Minibinder variants against a Streptomyces DUF6299 domain-containing protein

The target is a DUF6299 domain-containing protein from Streptomyces.

Target sequence: MLCAAPGPAAAAPGESITVDPTGKVAEDGTVTLSGTYRCTRAAGPVFITSSISQSRLDTRRSIGSSQALCDGAEHRWENTGKAPSNSVKPGKANVEATLMELRLTKGLPLPFFHAAQRQDVALSKG

Starting binder sequence: MSKEEQRAIEAVVEHIFSLFKSGYSLANIEVVINFFKEKYKNKPVMLVVLEVTLEIIKEKFASQ

The predicted pose of the binder on its target:
Amino acid sequence: MLCAAPGPAAAAPGESITVDPTGKVAEDGTVTLSGTYRCTRAAGPVFITSSISQSRLDTRRSIGSSQALCDGAEHRWENTGKAPSNSVKPGKANVEATLMELRLTKGLPLPFFHAAQRQDVALSKG
Amino acid sequence: MSKEEQRAIEAVVEHIFSLFKSGYSLANIEVVINFFKEKYKNKPVMLVVLEVTLEIIKEKFASQ
Repeated sequence: MLCAAPGPAAAAPGESITVDPTGKVAEDGTVTLSGTYRCTRAAGPVFITSSISQSRLDTRRSIGSSQALCDGAEHRWENTGKAPSNSVKPGKANVEATLMELRLTKGLPLPFFHAAQRQDVALSKG
Repeated sequence: MSKEEQRAIEAVVEHIFSLFKSGYSLANIEVVINFFKEKYKNKPVMLVVLEVTLEIIKEKFASQ
């Protein structure tokens, strides 16, 4: 029996992720997104994943990932990723960031979401 | 290629497609693929399979 489609869920008490209101897009298409996070317990490695979309017709693009430290304290995250030339422009972008744990079941990783946020950001040249 | 390596390839590919069928996002699946790339960093056939699988998954998302 397959589970229902998984998606970002409300954060558990004491867990959160935020997205900074500004991000950067360089001339070569490199996008930098950032924010804060907090998580407390994990059985497997936890990652901050991030993605952007700049229009409802645009394909949502992954912008890197980084590993989280789930020690109960607030930390900053920063993800950098290169988008195809001219595919991401300065201006408004919708960012989705998640705290995603990979829980191993029989050695196979299954994503489990600790927190998520969608946030409109302003991308500046940089 | 050994039978153990072939079974591992089949299990990994099946798992990735099951994530897609279950509704995980491309960003989620890319993190899982990166996990496998690190686990199998010394297995060049598996690494090629992972790259091909990723391109197939990207194409499936582009066609939605």

All structures and binding effects described here come from a computational model and have not been measured.

1. The first candidate carries H15D, with the starting binder as the reference. H15, in binder helix 1, rests against target L108 and P109 and hydrogen-bonds to the P109 backbone. The replacement is predicted to diminish binding greatly, and the binder can no longer be placed with confidence. Aspartate is short, charged and normally unable to donate a side-chain hydrogen bond, so it probably fills neither of histidine's roles.

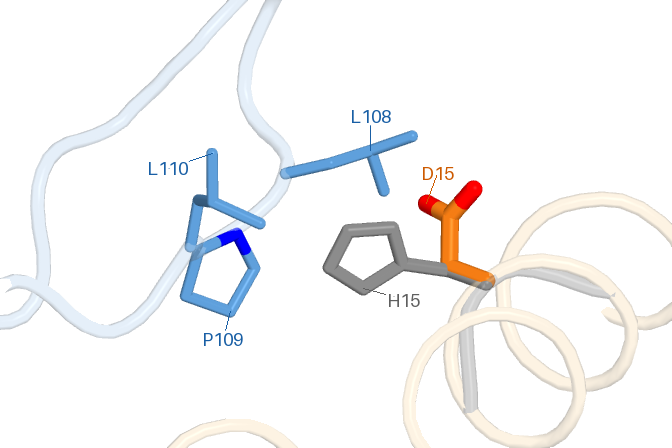
H15D beside target L108, P109 and L110, overlaid on the reference pose, with the old side chain gray, the new one orange and target residues blue. Each close-up shows one of several predicted models, with close polar atoms joined by dashes; the text counts only contacts that most of the models share.

2. F35W enlarges an aromatic residue in binder helix 2 that touches target L102, L104 and P109. This candidate is expected to be a stronger binder and becomes the reference. Tryptophan meets the same target residues, and its broader ring likely covers this nonpolar patch more fully.

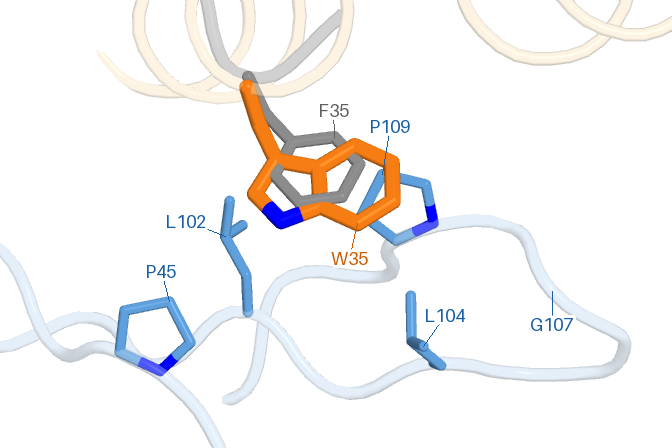
F35W among target P45, L102, L104, G107 and P109.

3. E30R reverses the charge of a helix 2 residue that hydrogen-bonds to target S62. Predicted binding falls steeply, so E30 stays. No reliable bound arrangement emerges. Target S62 follows R60 and R61 in sequence, which could make this area better suited to an acidic side chain, although no salt bridge is modelled.

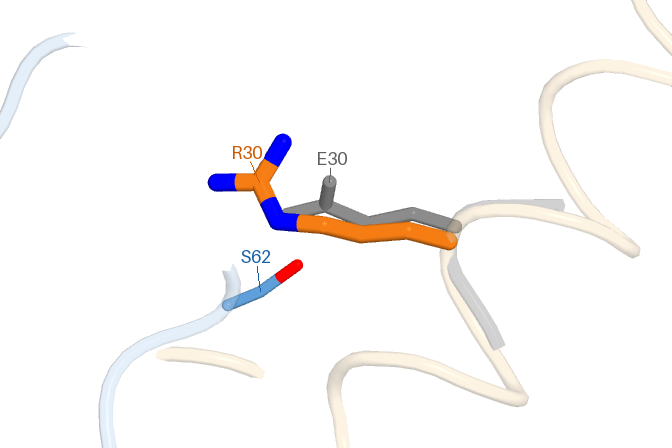
E30R next to target S62.

4. H15V puts a small nonpolar residue in place of the histidine that contacts target L108 and P109. A much weaker binder is expected, and the reference is unchanged. The model cannot settle on a complex. Valine might suit these nonpolar neighbours, but its side chain cannot hydrogen-bond to the P109 backbone.

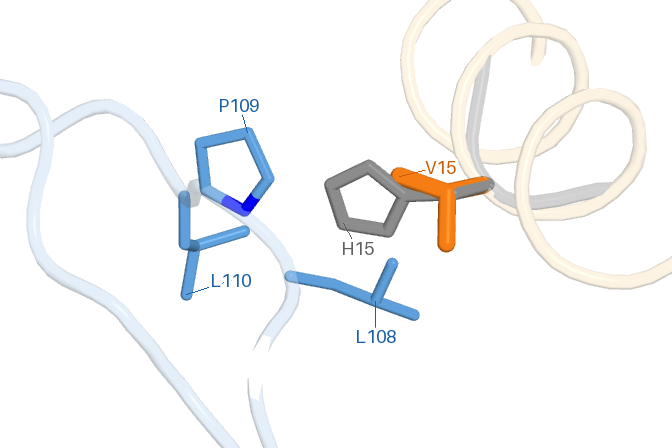
H15V overlaid on the reference pose, with target L108, P109 and L110.

5. H15I offers a somewhat larger aliphatic side chain at the same site by target L108 and P109. It too is predicted to diminish binding severely, and its placement is uncertain. Together with aspartate and valine, this suggests that the site depends on histidine's pairing of a flat ring with a hydrogen-bonding group. H15 is retained.

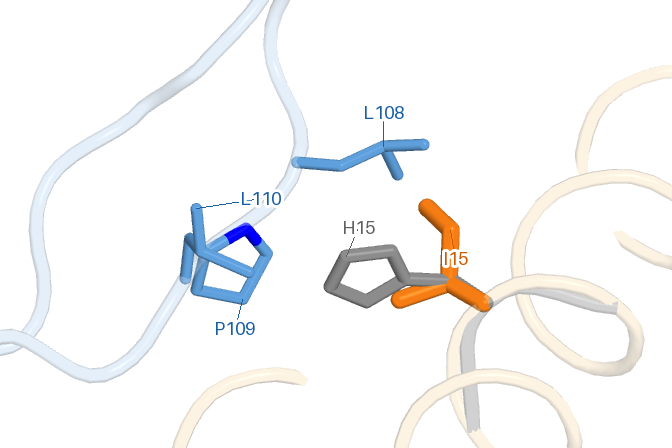
H15I superimposed on the reference pose near target L108, P109 and L110.

6. Y24F removes the hydroxyl from the binder's loop tyrosine, which lies against target P111 and F113 in the reference. The candidate is expected to be a far weaker binder and is set aside. It has no dependable pose. Y24 hydrogen-bonds to the target P111 backbone in the starting design, hinting at a polar role, but the reference lacks that bond, so its contacts do not explain the loss.

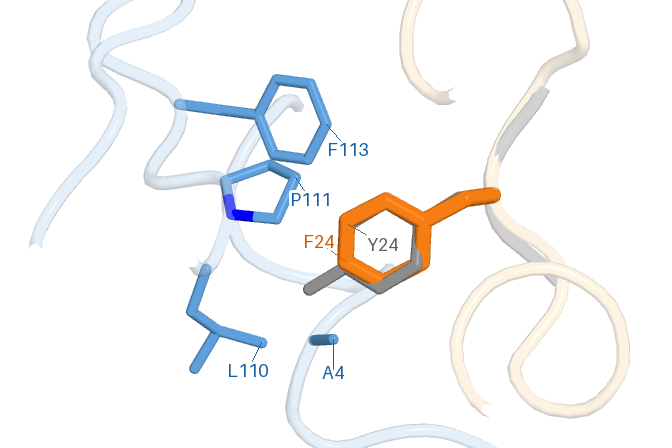
Y24F overlaid on the reference pose, with target A4, L110, P111 and F113.

7. E30T exchanges the glutamate bonded to target S62 for a short, branched, neutral residue. The model predicts a large loss of binding. T30 makes no lasting contact with the target, the binder shifts, and binder V31 loses touch with target L102. Threonine may simply be too short to reach S62.

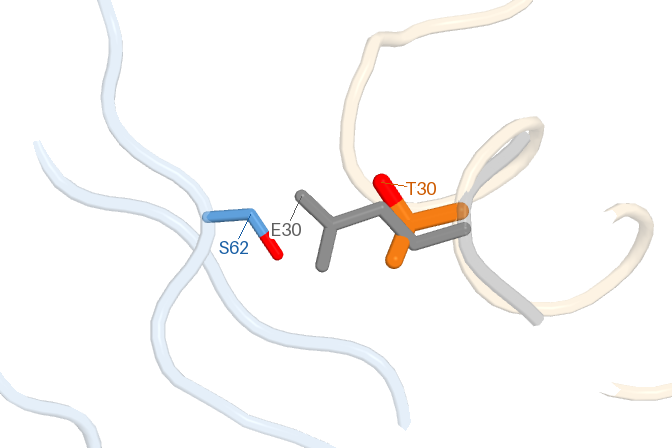
E30T shown with target S62.

8. With E30S, a small unbranched residue takes the place of that same partner of target S62. Again, the expected result is a much weaker binder. S30 has no steady partner, though the other contacts persist. Serine and threonine can both form hydrogen bonds, so glutamate's reach or negative charge is probably what they lack.

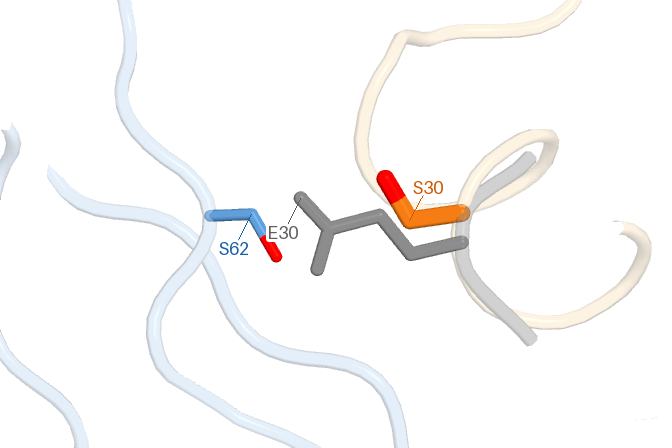
E30S alongside target S62.

9. Y24A strips away the loop ring that covers target P111 and F113. This is predicted to diminish binding, and Y24 is kept. A24 does not engage the target, and the binder adopts another pose, suggesting that tyrosine helps set its orientation. The altered pose also means that the milder penalty, compared with phenylalanine, need not reflect a better fit at the original site.

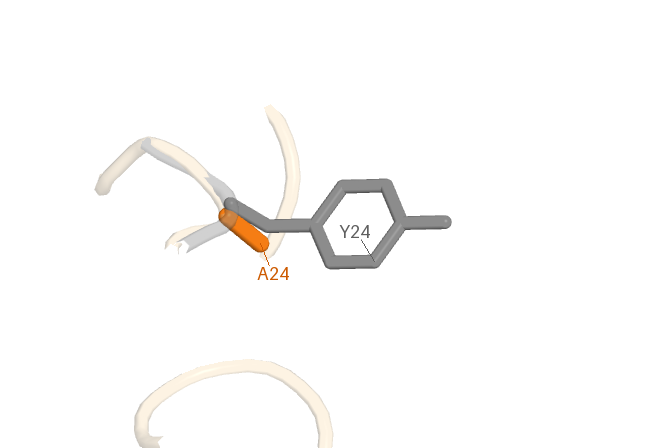
Y24A with the reference binder overlaid on the new pose and no target residue near enough to draw.

10. W35V shrinks the helix 2 residue that spans target L102, L104 and P109. Binding is predicted to drop sharply, so tryptophan remains. V35 touches target F47 and L102 but not L104 or P109, and binder V32 takes over the L102 contact from binder V31. Nonpolar character alone seems insufficient, as the predictions follow side-chain size from valine through phenylalanine to tryptophan.

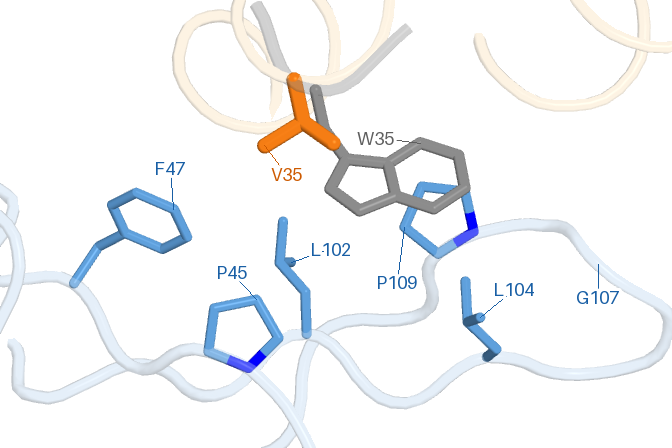
W35V among target P45, F47, L102, L104, G107 and P109.

11. Q6M changes a residue early in helix 1 that has no consistent contact with the target. The replacement is predicted to boost binding, and the reference becomes Q6M+F35W. M6 makes no steady contact either, so the interface offers no explanation. An effect on the binder's own helix or internal packing is possible.

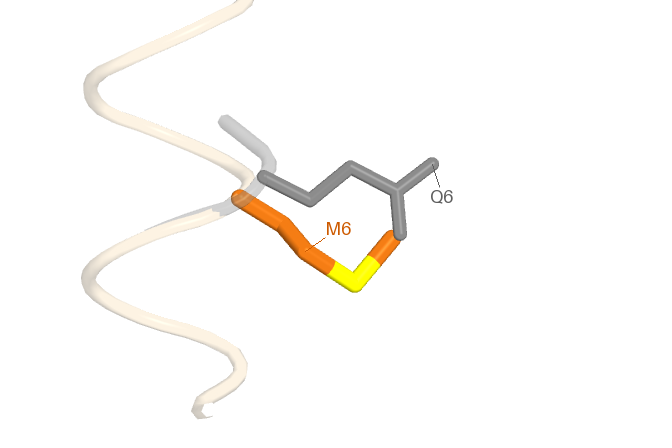
Q6M, with no target residue close enough to show.

12. V32S makes a nonpolar helix 2 position polar where it meets target P111. A far weaker binder is expected, and V32 stays. Serine loses the contact and the binder sits differently on the target. Valine may support both the nonpolar interface and the packing of the binder's helices.

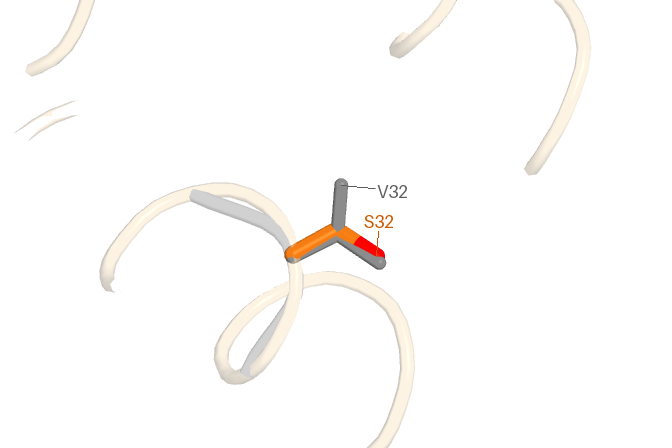
V32S with the reference binder superimposed on the new pose and no target residue within drawing range.

13. E30K puts a long, positively charged side chain where glutamate bonds to target S62. It is predicted to diminish binding heavily, leaving no trustworthy model of the complex. Since lysine and arginine have length, and serine and threonine have polarity, the position probably calls for reach and an acidic group together.

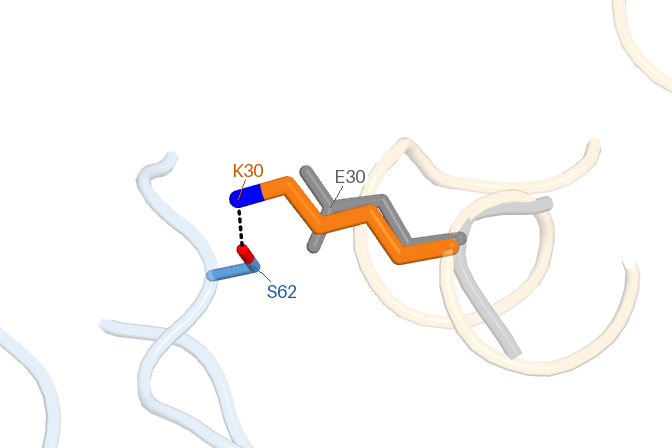
E30K near target S62.

14. A27M lengthens a helix 2 residue that only grazes target T49, S50 and S62. This candidate is expected to be a much weaker binder and is not carried forward. M27 does press against target T49, S51 and S62, while binder Y24 gains a hydrogen bond to the target P111 backbone and loses contact with target F113. The added bulk may disturb the neighbouring fit by more than the new contacts repay.

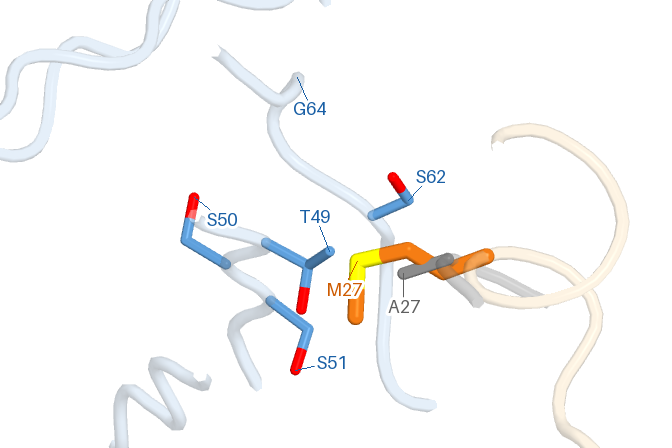
A27M among target T49, S50, S51, S62 and G64.

15. V31M alters the helix 2 residue nestled among target F47, M100 and L102. Predicted binding is greatly diminished, and the reference keeps valine. The variant cannot be confidently positioned. Methionine is also nonpolar, so its longer, more flexible chain is the likely difficulty in a space that compact valine already fills.

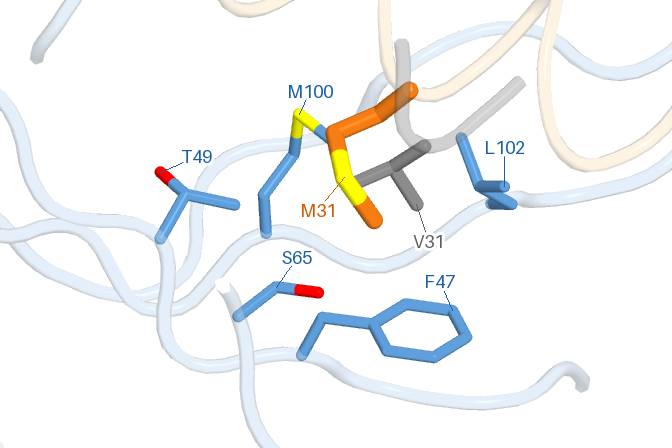
V31M surrounded by target F47, T49, S65, M100 and L102.

16. N28Y brings a large aromatic ring to a helix 2 position that contacts target M100 and F113. The model expects a weaker binder, so N28 is retained. The binder takes up a different pose in which Y28 has no stable target contact. Although the neighbouring target residues are nonpolar, there may be too little room for a ring.

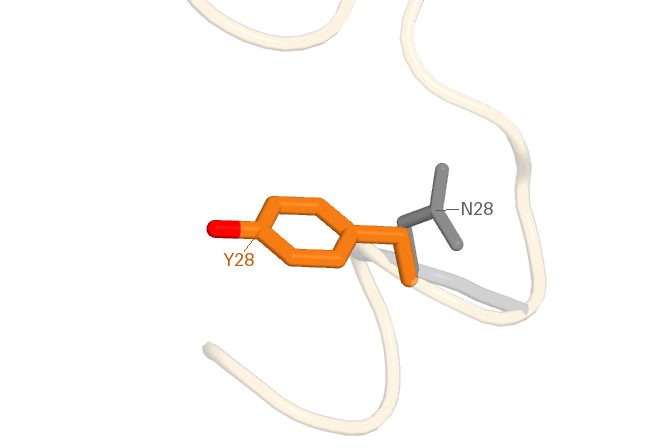
N28Y with the reference binder laid over the new pose and no target residue close enough to draw.

17. L19F places an aromatic ring in helix 1, where leucine lightly brushes target L110 and P111. The replacement is predicted to diminish binding sharply, and no convincing pose is found. Leucine's slight contact hardly accounts for this, but a rigid ring could crowd the interface or the binder's own core.

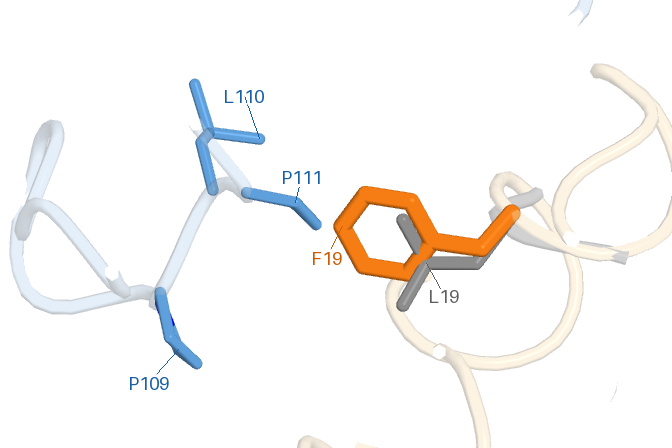
L19F beside target P109, L110 and P111.

18. L19T makes the same residue, at the edge of target L110 and P111, smaller and more polar. This candidate is also expected to be a far weaker binder, with an unresolved binding mode, and L19 stays. Losses with both a larger and a smaller residue suggest that leucine's shape matters, perhaps by supporting nearby binder side chains.

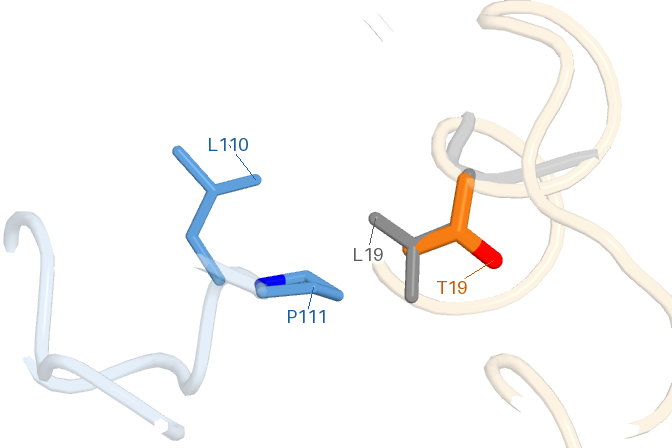
L19T overlaid on the reference pose, with target L110 and P111.

19. S22E adds a negative charge at the end of helix 1, where serine makes only glancing contact with target P6. The replacement is predicted to boost binding and joins the reference. E22 merely skims target A5 and P6, and binder V32 loses its contact with target P111. These contacts do not explain the gain, though glutamate's greater helix propensity may contribute.

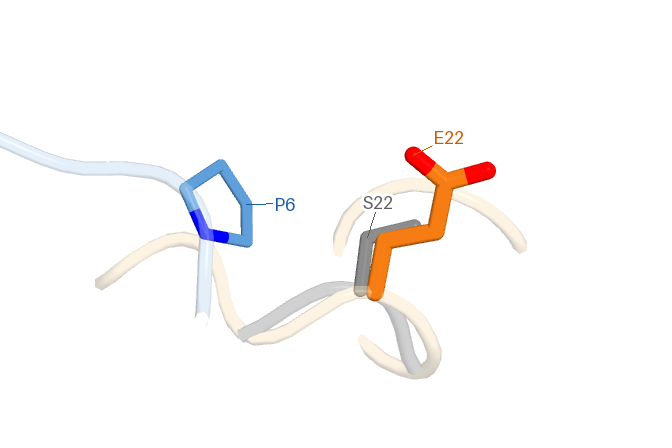
S22E next to target P6.

The best design overall is Q6M+S22E+F35W, which is expected to be a much stronger binder than the starting design and has a confidently predicted interface.

Final binder sequence: MSKEEMRAIEAVVEHIFSLFKEGYSLANIEVVINWFKEKYKNKPVMLVVLEVTLEIIKEKFASQ

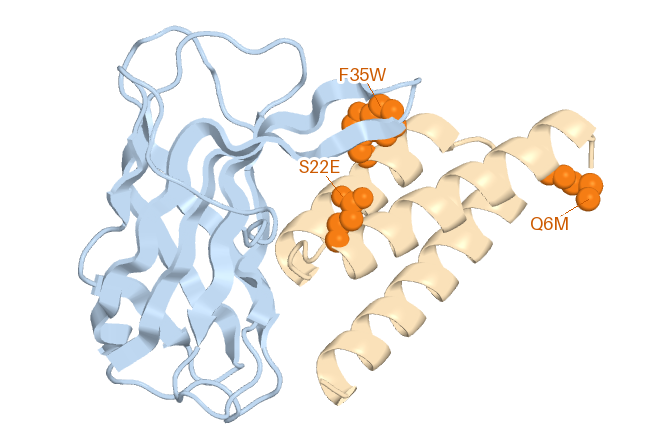
The whole final complex, with the target pale blue, the binder pale orange and the side chains of Q6M+S22E+F35W as orange spheres.

The predictions favor a binder that closely covers the target's nonpolar strand surface. In the final design, binder W35 lies on target L102, L104 and P109, and a large aromatic residue does best there. Binder F36, which is never varied, covers target L108 and P109. Binder H15 contacts target L108, P109 and L110 and hydrogen-bonds to the P109 backbone, a role that appears to need a polar ring. Tyrosine is preferred at binder position 24, against target P6, P111 and F113. Compact residues are favored at binder V31, among target F47, M100 and L102, and at binder N28, beside target M100 and F113.

Around this core, the predictions favor keeping the binder's L19, small A27, acidic E30 and nonpolar V32, even though none has a firm target contact in the final model. Binder M6 and E22 each improve predicted binding for reasons the contacts leave open. The changes to avoid in the binder are added bulk at 27, 28 or 31, loss of the polar ring at 15 or 24, a small residue at 35, serine at 32, phenylalanine or threonine at 19, and short or positively charged side chains at 30.